Designing a nanobody against a formyltransferase family protein

The target is a formyltransferase family protein from Bacillales, possibly a single domain of it.

Target sequence: MTNIAIFASGSGSNFENIVKHIQTGQLSGINVTALYTDNEGVPCIDRANNLNIPIHINKPKDFSSKSLYEQHLLKLLSSEEVQWIVLA

Starting nanobody, numbered sequentially along the chain: EVKLVESGGGLVQPGGSLRLSCAASGSTSGINLMGWYRQTPGKQRDLVADISRDGNPLYGDSVKGRFTISRDNTKNTVYLQMNSLKPEDTAVYYCYGMVRRGGDYWGQGTQVTVSS

Predicted structure:
Amino acid sequence: MTNIAIFASGSGSNFENIVKHIQTGQLSGINVTALYTDNEGVPCIDRANNLNIPIHINKPKDFSSKSLYEQHLLKLLSSEEVQWIVLA
Amino acid sequence: EVKLVESGGGLVQPGGSLRLSCAASGSTSGINLMGWYRQTPGKQRDLVADISRDGNPLYGDSVKGRFTISRDNTKNTVYLQMNSLKPEDTAVYYCYGMVRRGGDYWGQGTQVTVSS
Repeated sequence: MTNIAIFASGSGSNFENIVKHIQTGQLSGINVTALYTDNEGVPCIDRANNLNIPIHINKPKDFSSKSLYEQHLLKLLSSEEVQWIVLA
Repeated sequence: EVKLVESGGGLVQPGGSLRLSCAASGSTSGINLMGWYRQTPGKQRDLVADISRDGNPLYGDSVKGRFTISRDNTKNTVYLQMNSLKPEDTAVYYCYGMVRRGGDYWGQGTQVTVSS
């Protein structure tokens, strides 16, 4: 079982397509741990809710530096045992 | 579902100390990351500190060396020891928790005021 995190900032149509292929069994051996997004109130969040995918919102502006933001994201990804990141 | 409840905020003089606590309750523990953010009215919210289940902390630049985050995994509680407090530390402090496959959770916040 391969754990993946999917990143999306807006529409999330590619995120939705990937998740649907996994849920219908067209892609096997893959677990989507969460949608990671840097924005609130965007359609990808609605798509994740409809697909019962957990959501993590991490806004770069909540961090005093890019380095701190990246370290925080790495801690989240490590805590979910993510092996691959998909930029959608 | 997870509920986060903060405590320990208050009024303190510059140079003083406070200890914040945040207890998680609800569904079975899967809380992989816990931490603290703070927000001053009219300003952006900032990460103060977070800590993973293995005890590995991360600190915001303005608090490094003055604040210490720790957690008790058996009680699902995170602590923030705040030393050498400055007026700039005045804010509402929010507890944060990330649950594996369960999303993000936030407390209601506790006020910390550093003033003479």

All structures and changes in binding described here come from computation, and none has been measured.

1. Asn32Gln in CDR1 and Met98Leu in CDR3 of the binder: predicted binding falls far below the baseline, the best design so far. Asn32 rests against target Ser79 and hydrogen-bonds to its backbone, whereas the longer Gln keeps only the packing. Met98 lies against target His56, Leu76 and Glu80, but the shorter, branched Leu misses Glu80. Either loss may matter, and the starting design remains the baseline.

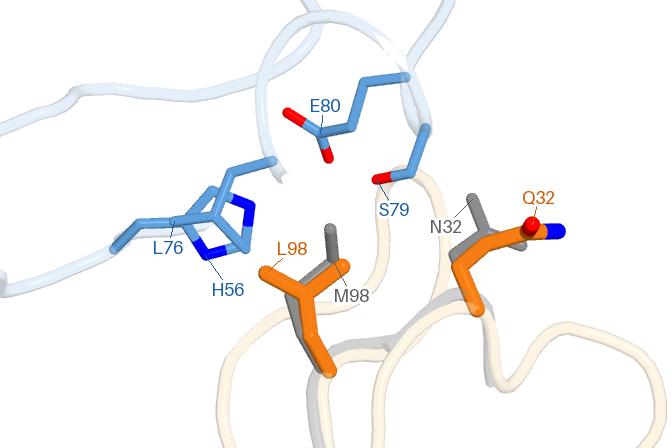
Asn32Gln and Met98Leu beside target His56, Leu76, Ser79 and Glu80, with old side chains in gray, new ones in orange and target residues in blue. Here and below, any dashes link polar atoms that lie close in one sampled model; a bond that most other predictions lack is treated as absent in the text.

2. The Arg101Tyr and Asp104Asn variant, altered in CDR3, is predicted to be a weaker binder than the baseline. Arg101 only grazes the target, while Tyr hydrogen-bonds to target Asn3 and Glu80 and packs against Thr33 and Glu80. Asn104 keeps the contacts of Asp with target His56 but loses the hydrogen bond to the Ile57 backbone. A carboxylate accepts hydrogen bonds more strongly than an amide, so this loss may outweigh the gains from Tyr. Neither substitution is kept.

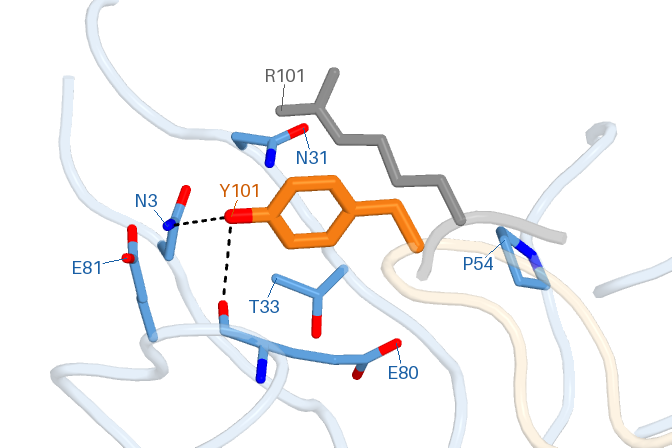
Arg101Tyr with target Asn3, Thr33, Glu80 and Glu81.

3. For the Arg101Val and Gly103Leu variant, the computed affinity declines sharply. In the baseline both CDR3 positions sit at the fringe of the interface, with Gly103 skimming target Pro54, Ile55 and His56. The variant cannot be placed reliably on the target, so its contacts are unknown. Branched, nonpolar side chains may disturb this part of the loop, and the candidate is dropped.

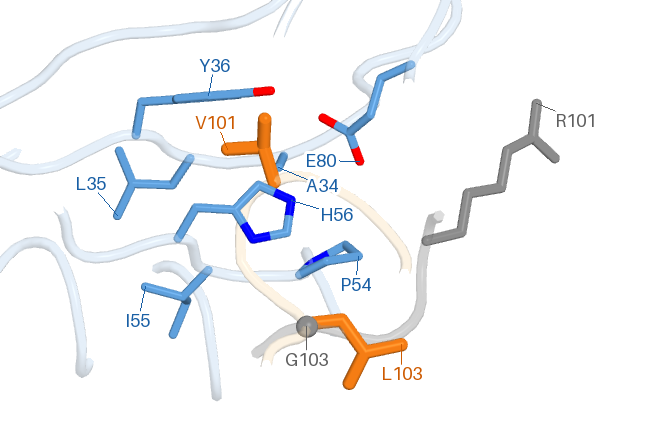
Arg101Val and Gly103Leu, overlaid on the earlier design's pose, near target Pro54, Ile55, His56 and Glu80.

4. Ser52Gly in CDR2 and Arg100Gln in CDR3: predicted binding is about level with the baseline. Position 52 hardly reaches target Lys75 with either residue. Arg100 forms a salt bridge with target Glu81, and the neutral Gln packs against Glu80 instead. That salt bridge therefore seems dispensable, as charge pairs on a protein surface often are. The baseline is unchanged.

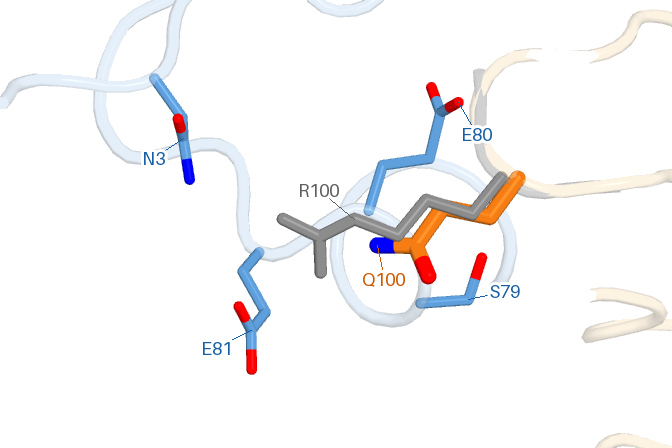
Arg100Gln with target Ser79, Glu80 and Glu81.

5. The Asn56Gly and Leu58Val variant, altered in CDR2, is expected to bind more weakly than the baseline. Position 56 hydrogen-bonds to target Lys75 through its backbone, so Gly keeps that bond. Leu58 spreads across target Leu68, Gln71, His72 and Lys75 on a helix, while the shorter Val reaches only Lys75. Reduced packing with nothing polar in its place may contribute, as may the flexibility of Gly. New hydrogen bonds from binder Asn32 and Arg100 to target Ser79 do not compensate, and the candidate is set aside.

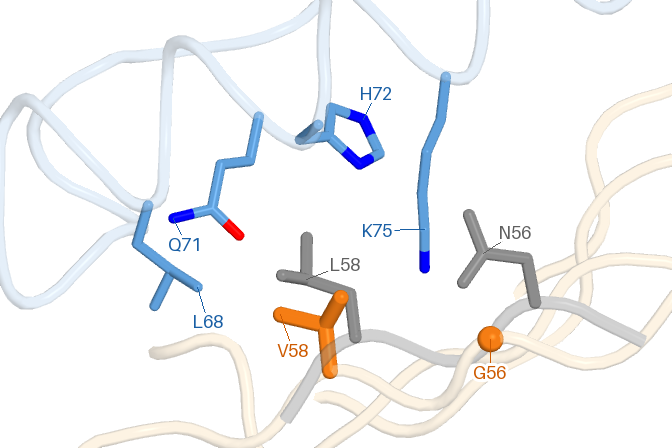
Asn56Gly and Leu58Val with target Leu68, Gln71, His72 and Lys75.

6. For the variant with Asn56Tyr in CDR2 and Gly103Arg in CDR3, the predicted affinity declines. Tyr56 preserves the backbone hydrogen bond to target Lys75, and its ring adds nothing. Arg103 finds no lasting partner where Gly lay close to the target. These contacts do not explain the decline, and neither substitution is retained.

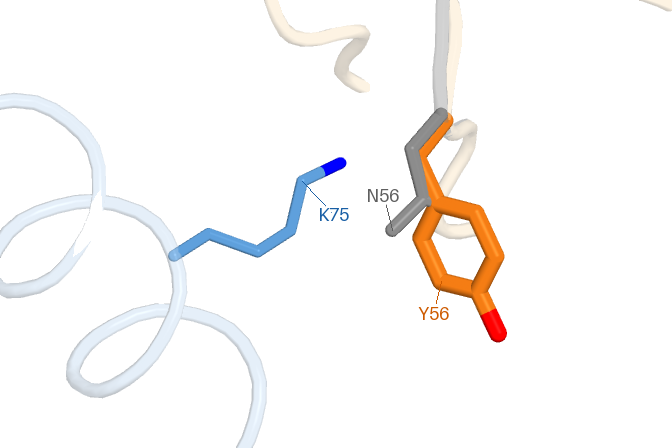
Asn56Tyr next to target Lys75.

7. Met98Phe and Val99Lys in CDR3: predicted binding rises above the baseline. Phe98 covers the same target residues as Met, namely His56, Leu76 and Glu80, but with a broad, rigid ring. Position 99 stays peripheral, with Lys just brushing target His56, and binder framework Tyr37 gains packing against target Asp62. A better fit of the ring is a plausible cause, although the two substitutions are not tested apart. Both enter the baseline.

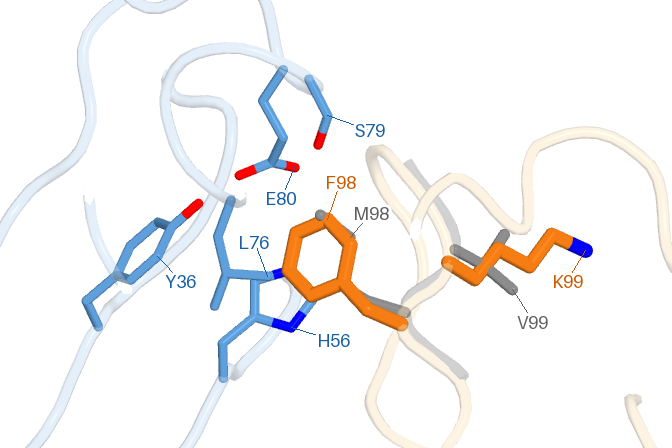
Met98Phe and Val99Lys with target His56, Leu76 and Glu80.

8. The Tyr96Asn and Phe98Val variant, altered in CDR3, is a weaker binder than the new baseline in the prediction. Tyr96 lightly touches target Asn58, His72 and Leu76, and Asn makes no steady contact. Val98 retains only target Leu76, giving up His56 and Glu80. Binder Tyr37 also loses its packing on target Asp62 and Phe63. The result suggests that position 98 needs a large side chain, and Phe stays.

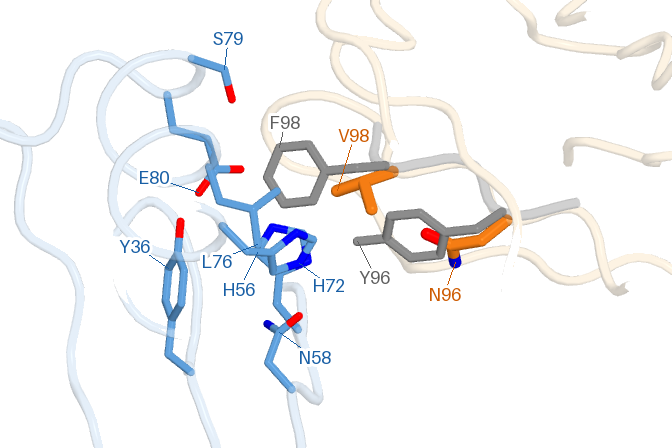
Tyr96Asn and Phe98Val with target His56, Asn58, His72, Leu76 and Glu80.

9. For the Lys99Arg and Gly103Thr variant, the modelled affinity holds steady. Arg99 keeps both the charge of Lys and its glancing contact with target His56, while Thr103 does not engage the target. Elsewhere in CDR3, Asp104 loses its hydrogen bond to the target Ile57 backbone without an evident penalty. That bond alone is thus unlikely to explain candidate 2. The baseline stands.

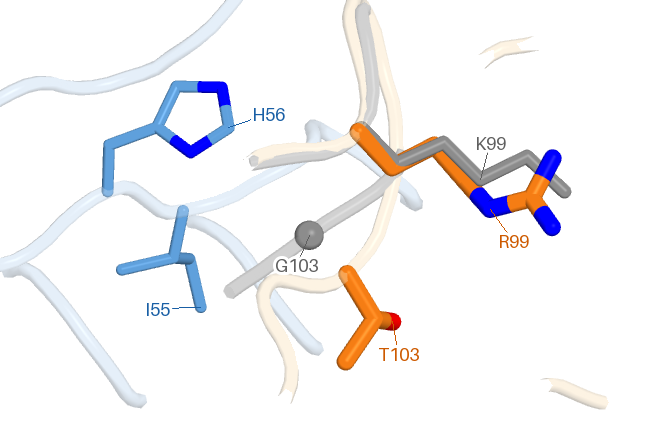
Lys99Arg and Gly103Thr near target Ile55 and His56.

10. Pro57Lys in CDR2 and Arg101His in CDR3: computed binding is down from the baseline. His101 keeps the backbone hydrogen bond that Arg now makes to target Glu80, and adds packing on Thr33 and Glu80. Lys57, like Pro, scarcely touches target Lys75, but binder Leu33 loses its packing on that residue. Removing a rigid proline and placing a positive charge near a lysine could each be costly. The candidate is not kept.

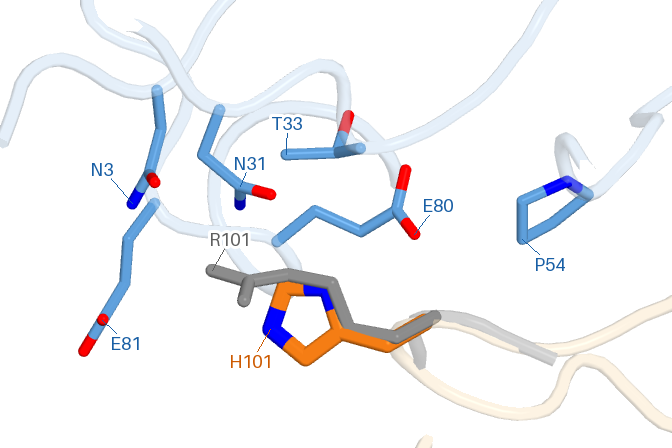
Arg101His with target Thr33, Glu80 and Glu81.

11. The variant with Asp50Glu in CDR2 and Tyr96Pro in CDR3 is predicted to be a stronger binder than the baseline. Asp50 hydrogen-bonds to target His72 and forms a salt bridge with Lys75. Glu, one methylene longer, keeps the hydrogen bond and packs against His72, giving up the salt bridge, while binder Ser52 now hydrogen-bonds to Lys75. Pro96 has no stable target contact, but neighboring Phe98 trades target His56 and Glu80 for His72. Closer packing around His72 may underlie the gain, and both substitutions are carried forward.

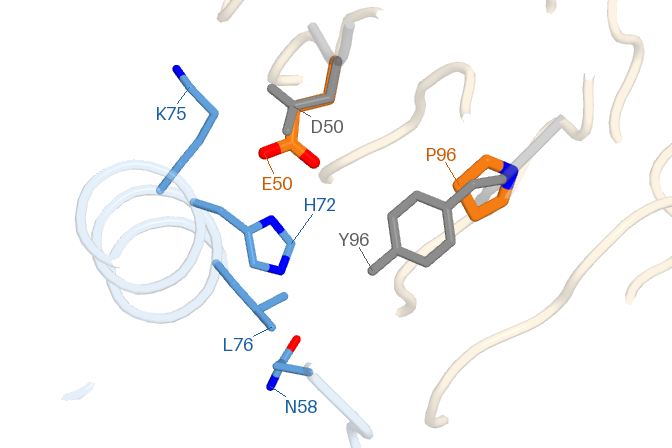
Asp50Glu and Tyr96Pro with target Asn58, His72, Lys75 and Leu76.

12. For the Gly102Met and Asp104Tyr variant, altered in CDR3, the expected affinity declines. Position 102 remains marginal, moving from beside target Pro54 to beside His56. Tyr104 abandons the contacts of Asp with target His56 and Ile57, instead hydrogen-bonding to Asn58 and His72 and packing on Leu76. Binder Tyr37 meanwhile loses target Asp62 and Phe63. The bulky ring may find its new partners at the expense of the wider fit, and the baseline is retained.

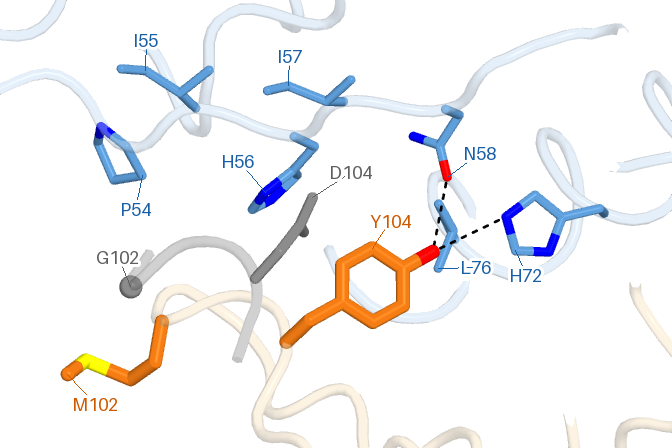
Gly102Met and Asp104Tyr with target Pro54, His56, Ile57, Asn58, His72 and Leu76.

13. Leu58Thr in CDR2 and Arg101Gly in CDR3: predicted binding is essentially flat against the baseline. Thr58 keeps target Gln71, loses Leu68 and His72, and hydrogen-bonds to Lys75, while binder Ser52 loses its own bond to that lysine. Thr is close to Val in size, so its hydroxyl may offset the lost packing in a way Val cannot. Gly101 loses the backbone hydrogen bond to target Glu80, and the Arg side chain appears unnecessary here. Neither substitution is adopted.

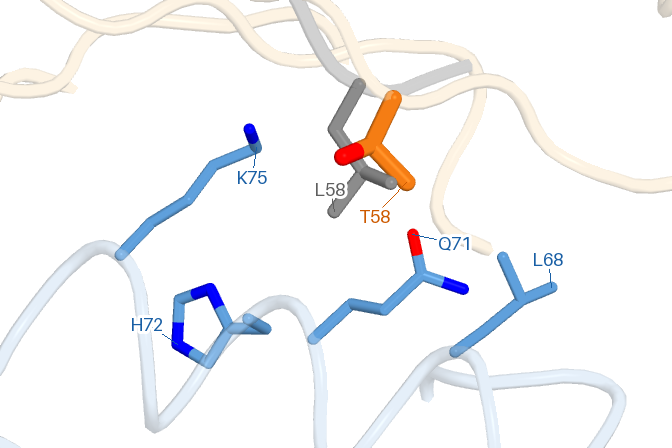
Leu58Thr with target Leu68, Gln71, His72 and Lys75.

14. The variant with Leu58Trp in CDR2 and Phe98Leu in CDR3 is predicted to be a far weaker binder than the baseline. Leu58 normally lies on target Leu68, Gln71 and His72, and Phe98 on His72 and Leu76. The variant has no trustworthy bound arrangement. Trp may crowd the helix, and Leu98 also features in the large decline of candidate 1, so either could be responsible. Both are discarded.

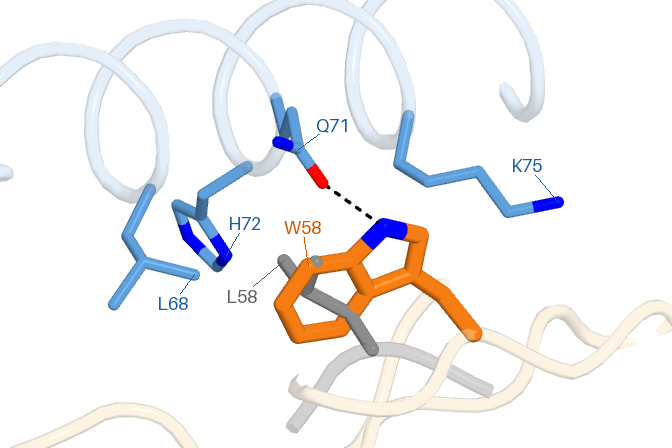
Leu58Trp with target Leu68, Gln71, His72 and Lys75.

15. For the variant with Asn32Trp in CDR1 and Gly103Asn in CDR3, the predicted affinity improves. Trp32 packs on target Ser79 without the hydrogen bond that Asn makes, so that bond, also lost in candidate 1, seems not to be essential. Asn103 hydrogen-bonds to the backbone of target Ile55, which Gly only skims. An amide suits the exposed backbone of a strand. Binder Arg100 also gains packing on target Ser79, and Arg101 engages Glu80 more fully. The credit cannot be divided, and both substitutions join the baseline.

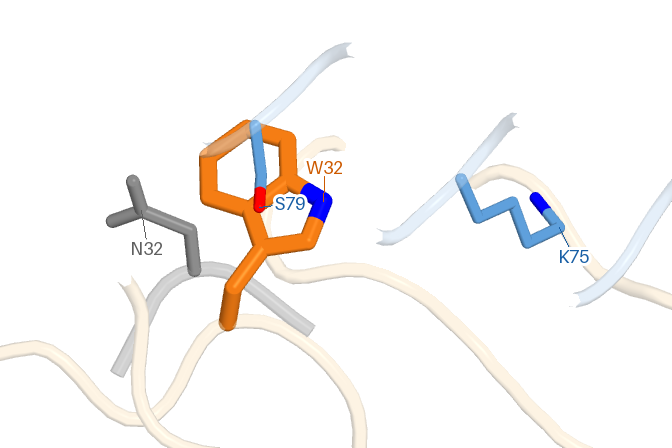
Asn32Trp with target Lys75 and Ser79.

16. Leu58His in CDR2 and Asp104Ser in CDR3: modelled binding drops far below the baseline. The pair replaces both the Leu that lies along the target helix and the carboxylate that holds target His56 and Ile57. No dependable placement emerges, so the new contacts cannot be read. A ring may fit poorly at 58, as suspected for Trp, and Ser may be too short at 104. The baseline is unchanged.

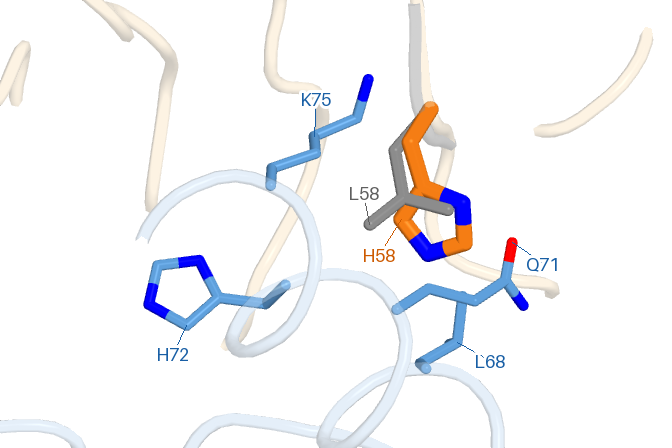
Leu58His, overlaid on the earlier design's pose, with target Leu68, Gln71, His72 and Lys75.

17. The variant with Asn56Ser in CDR2 and Asn103Gly in CDR3 is expected to be a weaker binder than the baseline. Ser56 keeps the backbone hydrogen bond to target Lys75. Gly103 loses the bond to the target Ile55 backbone, while binder Gly102 loses its backbone bond to target His56 and Arg101 its packing on Glu80. This supports a role for Asn103 in securing the loop, though every candidate that replaces Asn56 also fares worse. Both asparagines stay.

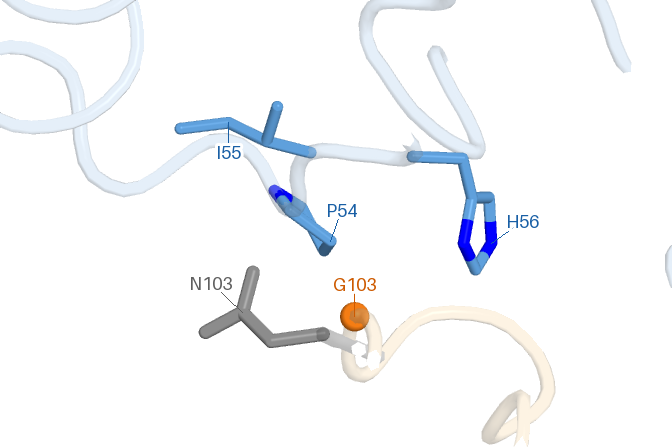
Asn103Gly with target Pro54, Ile55 and His56.

The best design is candidate 15, which carries Asn32Trp, Asp50Glu, Tyr96Pro, Met98Phe, Val99Lys and Gly103Asn. It is predicted to bind far better than the starting nanobody, with a confidently modelled interface.

Final sequence: EVKLVESGGGLVQPGGSLRLSCAASGSTSGIWLMGWYRQTPGKQRDLVAEISRDGNPLYGDSVKGRFTISRDNTKNTVYLQMNSLKPEDTAVYYCPGFKRRGNDYWGQGTQVTVSS

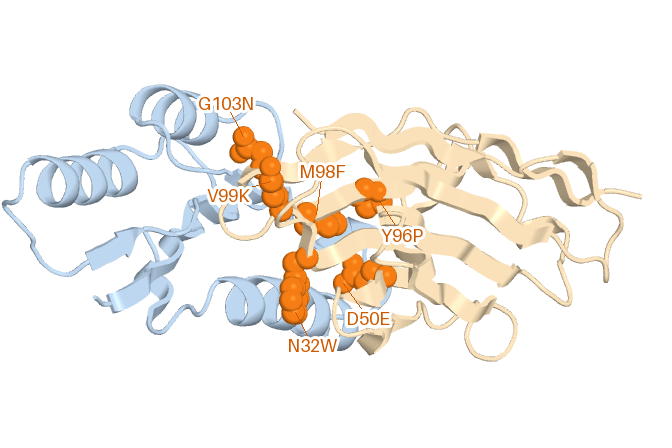
The whole final complex, with the target in pale blue, the binder in pale orange and the side chains that differ from the start as orange spheres.

Because the substitutions come in pairs, single-position preferences remain inferences. Along the target helix from Leu68 to Glu80, the predictions favor close packing supported by hydrogen bonds. They favor aromatic Phe at binder position 98 against His72 and Leu76, Glu at 50 against His72, and Trp at 32 against Ser79. Position 58 suits Leu, with Thr tolerated, and position 56 is best left as Asn. Pro96 and Lys99 accompany gains with little or no direct contact.

At the target strand from Ile55 to Ile57, the predictions favor compact polar residues on the binder: Gly102 bonding through its backbone, an amide at 103 and a carboxylate at 104. Binder framework residues Tyr37, Gln44, Arg45, Leu47 and Asp61 meet the target from Lys61 to Ser64 and are never substituted, so they are best preserved.

The predictions argue against Leu or Val at binder position 98, rings or Val at 58, Leu or Arg at 103, and any of the tested replacements for Asp104. They give little reason to pursue extra contacts through a ring at 101, or to protect the salt bridges from positions 50 and 100.